# Substitutions in a nanobody against a RelE/ParE family toxin

The target is a type II toxin-antitoxin system RelE/ParE family toxin from Cytophagales.

Target sequence: MDYEIVIKPDAEIDIRDAVKWYEDKKEGLGLRFIKELDQKLIKIRNQPLLYQKRYKLVRMAILSVFKEAIHFTVEENRVYVHAVLATARDPKIWNKLS

Starting nanobody, numbered sequentially: QVQLQESGGGLEQPGGSLRLSCATSGVTGEILAMGWYRQAPGKQRELVATFLGTWIKIYADFVEGRFTISRDNAKNTVYLQMNGLRPEDTAVYYCHAEYGDESDDGSEEYWGQGTQVTVSS

Predicted starting complex, target first:
């Protein structure tokens, strides 16, 4: 059973800011970030309860390459994404992707 | 082969409305971006509105809330609802899509042939 992803306004701003930040470092990095984010959101949507609660009701998933953390809650059949925040933005990440 | 087919352009009066459609076929990867650009005579092509991935929309500042991008994922179709049209919106509007390769290293971008939007008074 698939959950519905709901991107909250603050998370939308986070994502747009991250896309801009990566694109400023190298042309095309923003879209590569979106690709990994989208793939992770699909995995969360399919099995959101596999991710442990970290504080209050908030769960986290960390992108493997870009190391951004997706902060979300699960209510009924919906996944609410509250924030997408850098855990670290290591320059080696985009050097490897080039 | 990915192909993009625009429709819905035409002639309209200032303040009028048009709805553009872009259907895609031949998809071989994940959609990274899908949306609309425009080019007026003597100007550079510029972004109007686009989806980034499945859930994010971006609009150019000049849209000023007048245009709305939407999509029907089952039909692989993106739409641009254009309201409050102005003469400066006159341009060829191009559908644009960017798809990721099987690897995470690259992407392919595709353009439609364009549809003319003309707003005159």
């Amino acid at each position: 059973m698939d959950y519905e992803i709901v991107i909250k306004p603050d998370a939308e701003i986070d994502i747009r800011d991250a896309v801009k930040w990566y694109e400023d470092k190298k042309e095309g990095l923003g879209l590569r970030f979106i690709k990994e984010l989208d793939q992770k959101l699909i995995k969360i949507r399919n099995q959101p309860l596999l991710y442990q609660k970290r504080y209050k009701l908030v769960r986290m998933a960390i992108l493997s390459v870009f190391k951004e953390a997706i902060h979300f809650t699960v209510e009924e059949n919906r996944v609410y994404v509250h924030a997408v925040l850098a855990t670290a933005r290591d320059p080696k990440i985009w050097n490897k992707l080039s | 082969q990915v192909q993009l087919q625009e429709s819905g352009g035409g002639l309209e009066q200032p303040g009028g409305s048009l709805r553009l459609s872009c259907a895609t076929s031949g998809v071989t990867g994940e959609i990274l971006a899908m949306g609309w650009y425009r080019q007026a005579p003597g100007k550079q092509r510029e972004l109007v509105a686009t989806f980034l991935g499945t859930w994010i929309k971006i609009y150019a500042d000049f849209v000023e809330g007048r245009f709305t991008i939407s999509r029907d994922n089952a039909k692989n179709t993106v739409y641009l609802q254009m309201n409050g049209l102005r003469p400066e919106d006159t341009a060829v509007y191009y559908c644009h899509a960017e798809y990721g390769d099987e690897s995470d290293d690259g992407s392919e971008e595709y353009w439609g042939q364009g549809t003319q939007v003309t707003v005159s008074s």

All structures and changes in binding described here are computed predictions, not measurements.

## Glu98Val

Glu98, in the nanobody's CDR3, rests against target Leu31. With valine in its place, the mutant is predicted to gain affinity over the starting design, and it becomes the reference. Val98 touches the same leucine, so the likely benefit is a better chemical match, with a nonpolar side chain replacing a charged one beside a hydrophobic residue.

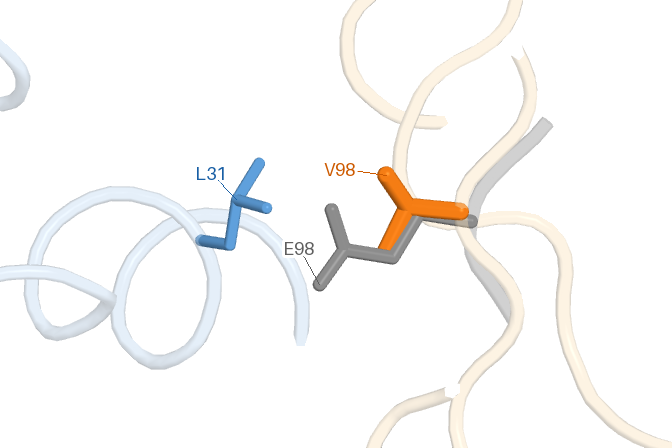
Glu98Val beside target Leu31, with the old side chain gray, the new one orange and target residues blue. Dashes in these pictures mark polar contacts in a single prediction; a bond that most other predictions lack is treated as absent in the text.

## Ala33Phe and Leu52Ser

Ala33 in CDR1 grazes target Leu31, while Leu52 in CDR2 packs against target Val19 and Ile34. Predicted binding strength for this mutant is far lower than for the reference, which is retained. The complex cannot be modelled with confidence. Serine may leave a hydrophobic patch uncovered, or phenylalanine may crowd the interface.

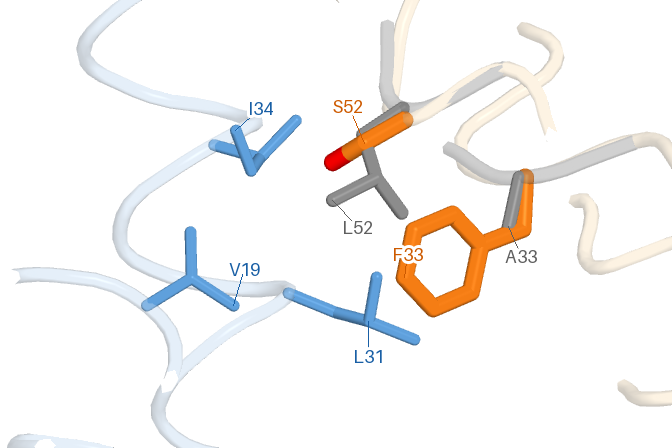
Leu52Ser and Ala33Phe, overlaid on the reference pose, with target Val19, Leu31 and Ile34.

## Thr54Val, Ile56Val, Ile58Leu and Asp105Glu

In CDR2, Thr54 hydrogen-bonds to target Asp38, Ile56 contacts target Ile7 and Ile15, and Ile58 lies against target Arg16. Asp105 in CDR3 forms a salt bridge with target Arg32. The substitutions make little predicted difference to complex formation and are not kept.

Val54 trades a side-chain hydrogen bond for packing on Asp38 while keeping the backbone bond, and Val56 loses touch with Ile7. Leu58 and Glu105 keep their partners. These conservative exchanges seem tolerated, although opposing effects could cancel.

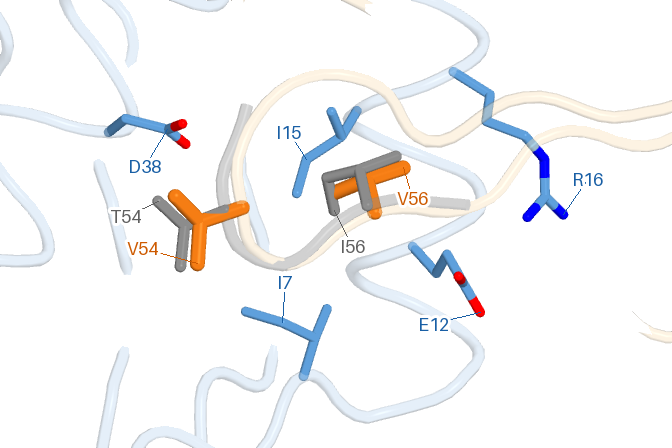
Ile56Val and Thr54Val with target Ile7, Glu12, Ile15, Arg16 and Asp38.

## Glu30Ile, Leu32Trp, Thr54Gly and Ile56Arg

In CDR1, Glu30 hydrogen-bonds to target Gln39 near the like charge of target Asp38, and Leu32 contacts target Leu31 and Lys35. In CDR2, Thr54 bonds to Asp38 and Ile56 meets target Ile7 and Ile15. The mutant's affinity is estimated to be far below that of the reference, and it is dropped. No reliable binding arrangement emerges. A bulky tryptophan or a charge among the target's isoleucines could be responsible, but neither is tested alone.

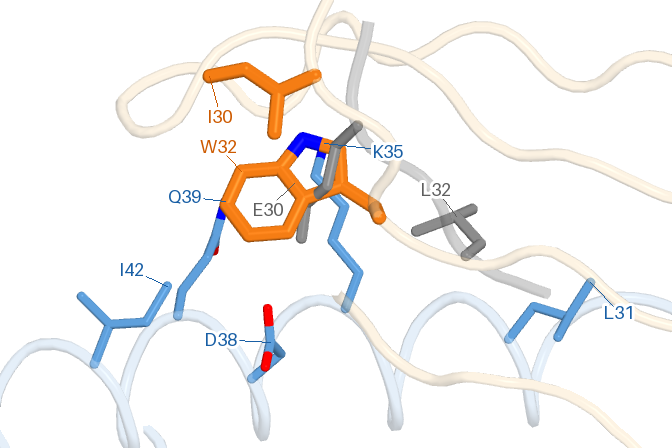
Leu32Trp and Glu30Ile with target Leu31, Lys35, Asp38, Gln39 and Ile42.

## Val98Leu and Asp101Asn

Within CDR3, Val98 touches target Leu31 and Asp101 makes a backbone hydrogen bond with target Lys35. In the prediction, this mutant looks like a large step backward, so the reference stands. Both contacts persist and therefore do not explain the loss. Leucine's extra bulk or the missing negative charge may matter.

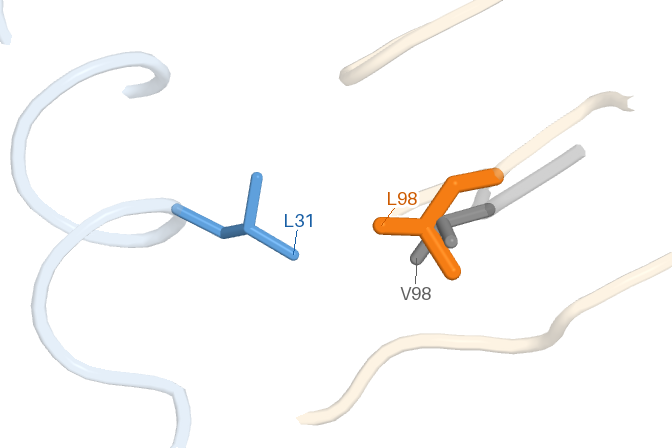
Val98Leu beside target Leu31.

## Gly53Ala

Gly53 in CDR2 lies just within reach of target Ile34 and Asp38. The alanine mutant is predicted to lose much affinity, and glycine stays. Adding only a methyl group leaves the nanobody without a dependable placement on the target. Probably there is no room for a side chain, or the loop needs a backbone conformation that favors glycine.

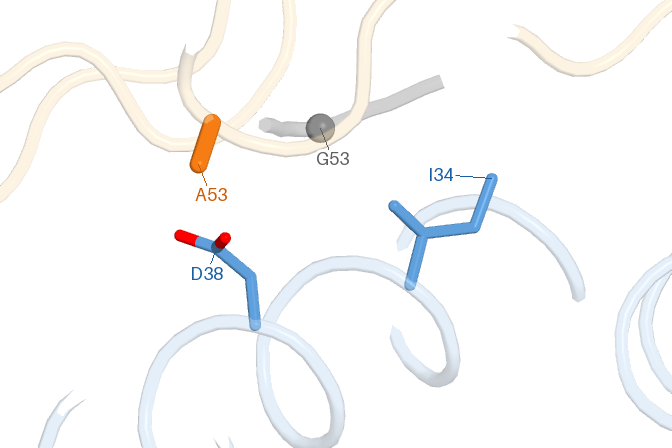
Gly53Ala with target Ile34 and Asp38.

## Ser103Ala and Asp104Ser

Ser103 and Asp104 in CDR3 make backbone hydrogen bonds with target Lys35 and Arg32, respectively. Computed binding strength seems about level with the reference, and neither substitution is kept. Ala103 has no lasting contact and Ser104 only brushes Lys35, which suggests that the lost bonds contribute little.

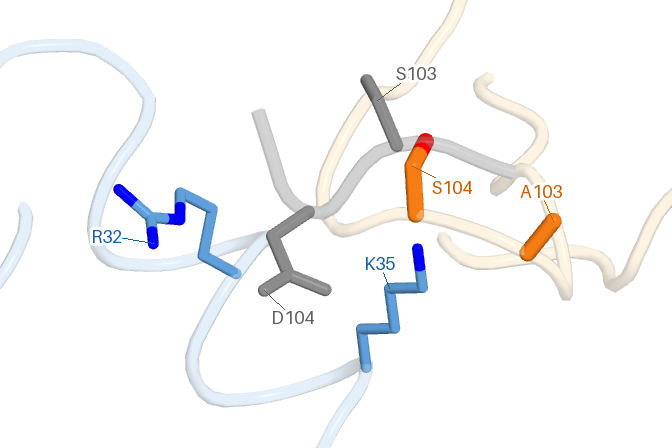
Asp104Ser and Ser103Ala with target Arg32 and Lys35.

## Asp101Glu

This substitution lengthens the acidic side chain of nanobody Asp101, which has a backbone hydrogen bond with target Lys35. No appreciable consequence for complex formation is predicted, and aspartate stays. Glu101 preserves both bond and charge, so the extra length appears unimportant.

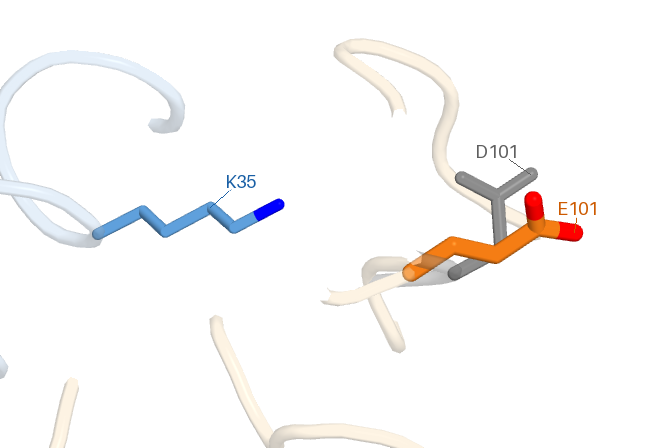
Asp101Glu beside target Lys35.

## Asp105Asn

Nanobody Asp105, the salt-bridge partner of target Arg32, becomes a neutral amide. The mutant's estimated affinity is close to that of the reference, which is unchanged. Asn105 hardly reaches the arginine. The salt bridge thus seems dispensable, perhaps because pairing the charges only just repays the cost of taking them from water.

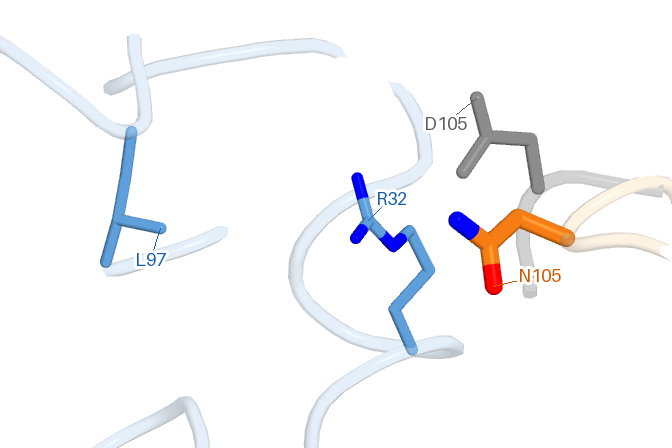
Asp105Asn with target Arg32 and Leu97.

## Glu30Gln and Glu108Asp

Nanobody Glu30 hydrogen-bonds to target Gln39 and sits near the negative charge of target Asp38. Glu108 in CDR3 has no persistent target contact. This mutant looks like an improvement in predicted binding and becomes the reference, with both substitutions.

Gln30 keeps the bond to Gln39, packs against target Lys35 and hydrogen-bonds to its backbone. An amide avoids the repulsion between carboxylates and can also donate hydrogen bonds. Since Asp108 likewise makes no lasting contact, Gln30 is the more plausible cause, though its effect is not isolated.

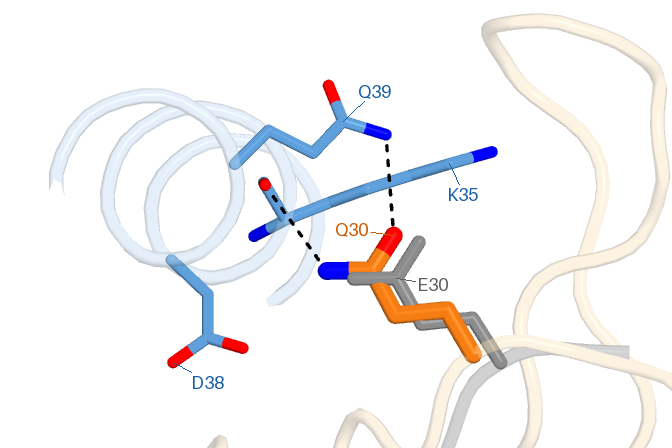
Glu30Gln with target Lys35, Asp38 and Gln39.

## Trp55Thr, Asp101Asn, Asp104His and Gly106Ser

Trp55 in CDR2 nestles among target Ile5, Ile7, Asp38, Leu41 and Ile42. In CDR3, Asp101 has its backbone bond with target Lys35, which Asp104 and Gly106 touch lightly. The mutant is expected to lose a great deal of affinity and is discarded. Its position on the target is uncertain. Threonine is probably too small to replace the indole ring, although the CDR3 substitutions may contribute.

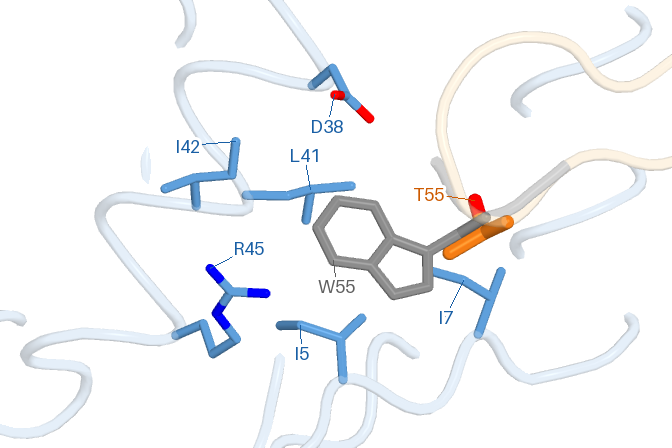
Trp55Thr, overlaid on the reference pose, with target Ile5, Ile7, Asp38, Leu41, Ile42 and Arg45.

## Gln30Ser and Leu52Met

Nanobody Gln30 bonds to target Lys35 and Gln39, and nanobody Leu52 covers target Val19 and Ile34. Modelled binding strength seems lower than for the reference, so both original residues stay. Ser30 makes no stable contact, presumably because it is too short. Met52 keeps Ile34 but exchanges Val19 for target Leu31, while nanobody Trp55 gains contact with target Arg45. Either the lost hydrogen bonds or the altered packing could account for the decline.

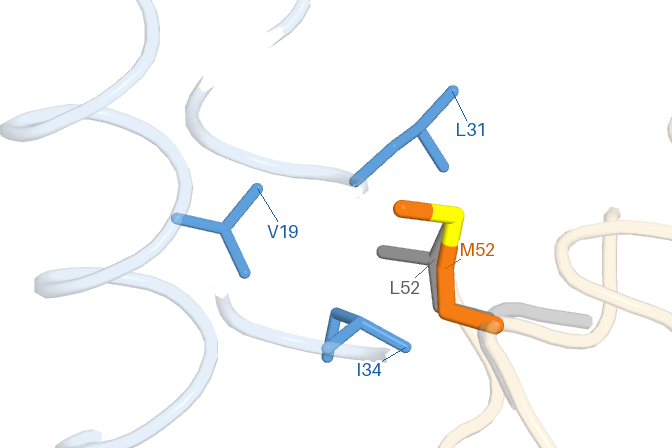
Leu52Met with target Val19, Leu31 and Ile34.

## Gln30Trp and Trp55Leu

These substitutions replace the nanobody glutamine that bonds to target Lys35 and Gln39, and the tryptophan that spans target Ile5, Ile7, Asp38, Leu41 and Ile42. The predicted consequence for complex formation is a large loss, and the reference is retained.

Trp30 merely skims Lys35. Leu55 contacts Leu41 and Ile42 and makes a backbone bond with Asp38, but misses the strand residues Ile5 and Ile7. Elsewhere in CDR2, Ile56 picks up target Leu37 and Leu41, Leu52 leaves target Val19, and Ile58 leaves target Arg16. The loop appears to settle differently, and either substitution may share the blame.

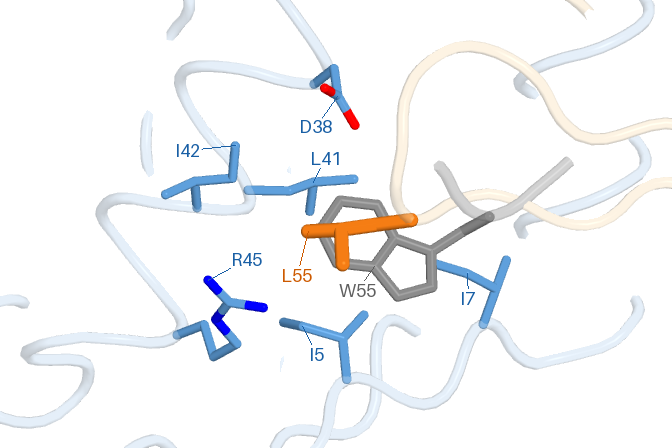
Trp55Leu with target Ile5, Ile7, Asp38, Leu41, Ile42 and Arg45.

## Leu32Phe, Leu52Arg, Ile58Phe and Gly100Ser

On the nanobody, Leu32 contacts target Leu31 and Lys35, Leu52 target Val19 and Ile34, and Ile58 target Arg16. Gly100 grazes target Lys35. Affinity is estimated to be far lower than that of the reference, and the mutant is set aside.

Phe32 and Ser100 keep the earlier contacts, but Arg52 loses Val19 and Phe58 moves to Ile34. Nanobody Gln30 loses its hydrogen bonds and packing, while nanobody Trp55 reaches target Arg45. A charge on a hydrophobic patch, together with larger rings nearby, plausibly displaces the interface.

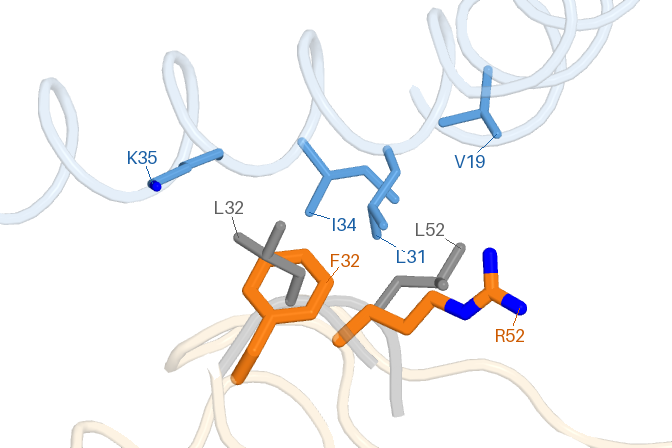
Leu32Phe and Leu52Arg with target Val19, Leu31, Ile34 and Lys35.

## Leu52Val and Asp101His

Nanobody Leu52 bridges target Val19 and Ile34, and nanobody Asp101 has a backbone bond with target Lys35. The computed result looks like a large step backward, and neither substitution is kept. Val52 reaches only Ile34, and His101 scarcely touches Lys35. Valine may be too short to span the patch, and losing the acid near a lysine may add to the cost.

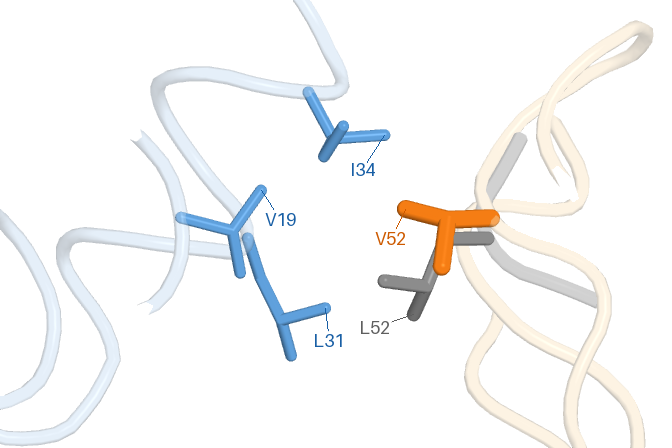
Leu52Val with target Val19, Leu31 and Ile34.

## Thr54Leu

Nanobody Thr54 engages target Asp38 through both backbone and side-chain hydrogen bonds. The leucine mutant is predicted to gain affinity and becomes the reference. Leu54 keeps the backbone bond and packs against Asp38 and target Ile42. The added nonpolar contact apparently outweighs the lost hydroxyl bond. This fits the earlier mutant containing Val54, which does not reach Ile42 and shows no predicted gain.

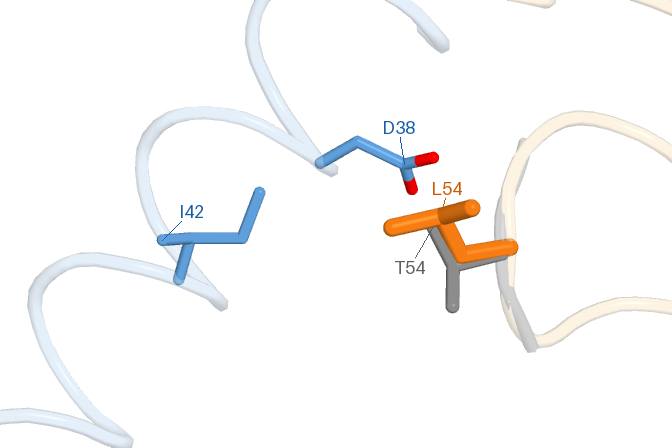
Thr54Leu with target Asp38 and Ile42.

## Ala33Leu, Ile56Val, Ile58Tyr and Ser103Glu

In the reference, nanobody Ala33 brushes target Leu31, Ile56 now contacts target Glu12 and Ile15, Ile58 lies against target Arg16, and Ser103 has a backbone bond with target Lys35. Predicted binding strength is higher for the mutant, which becomes the reference with all four substitutions.

Leu33 packs against Leu31, and Val56 against target Ile7 and Ile15. Tyr58 and Glu103 only graze Arg16 and Lys35, respectively. Packing is lost between nanobody Leu52, Leu54 and Val98 and target Val19, Asp38 and Leu31, in that order. Leu33 may cover Leu31 more effectively, but no single substitution can be credited.

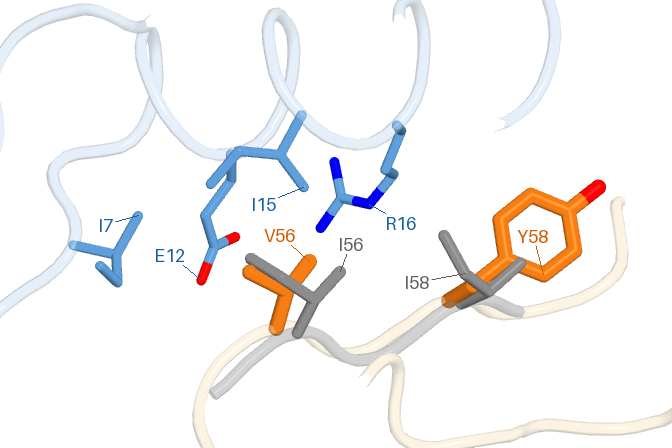
Ile56Val and Ile58Tyr with target Ile7, Glu12, Ile15 and Arg16.

## The combined substitutions

The best design carries Glu30Gln, Ala33Leu, Thr54Leu, Ile56Val, Ile58Tyr, Glu98Val, Ser103Glu and Glu108Asp. Its predicted binding is far better than that of the starting nanobody, and its interface is modelled with confidence.

Final sequence: QVQLQESGGGLEQPGGSLRLSCATSGVTGQILLMGWYRQAPGKQRELVATFLGLWVKYYADFVEGRFTISRDNAKNTVYLQMNGLRPEDTAVYYCHAVYGDEEDDGSDEYWGQGTQVTVSS

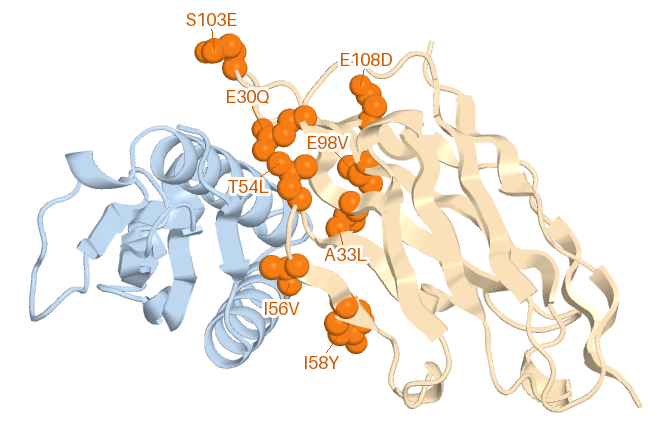
The final complex, with the target pale blue, the nanobody pale orange and side chains that differ from the start as orange spheres.

## What the target wants from a binder

The predictions favor a hydrophobic CDR2. Trp55 spans the target's strand residues Ile5 and Ile7 and helix residues Asp38, Leu41 and Ile42. Beside it, Leu54 reaches target Ile42, Leu52 covers target Ile34, and valine or isoleucine at 56 meets target Ile15. Backbone hydrogen bonds link Leu54 to target Asp38 and Lys57 to target Arg16.

Around target Leu31, the favored nanobody residues are aliphatic: Leu32, Leu33, and valine rather than glutamate at 98. At nanobody position 30, the favored designs have a neutral amide that bonds to target Lys35 and Gln39 without repelling Asp38. CDR3 positions 103 to 105 are comparatively tolerant, and either acid serves at 101.

The clearest thing to avoid is a side chain at nanobody Gly53. Every mutant that replaces Leu32, Leu52 or Trp55, or removes the acid at 101, also has weaker predicted binding, including those that put arginine at 52 or 56. These warnings are less certain, because each comes from substitutions made in combination.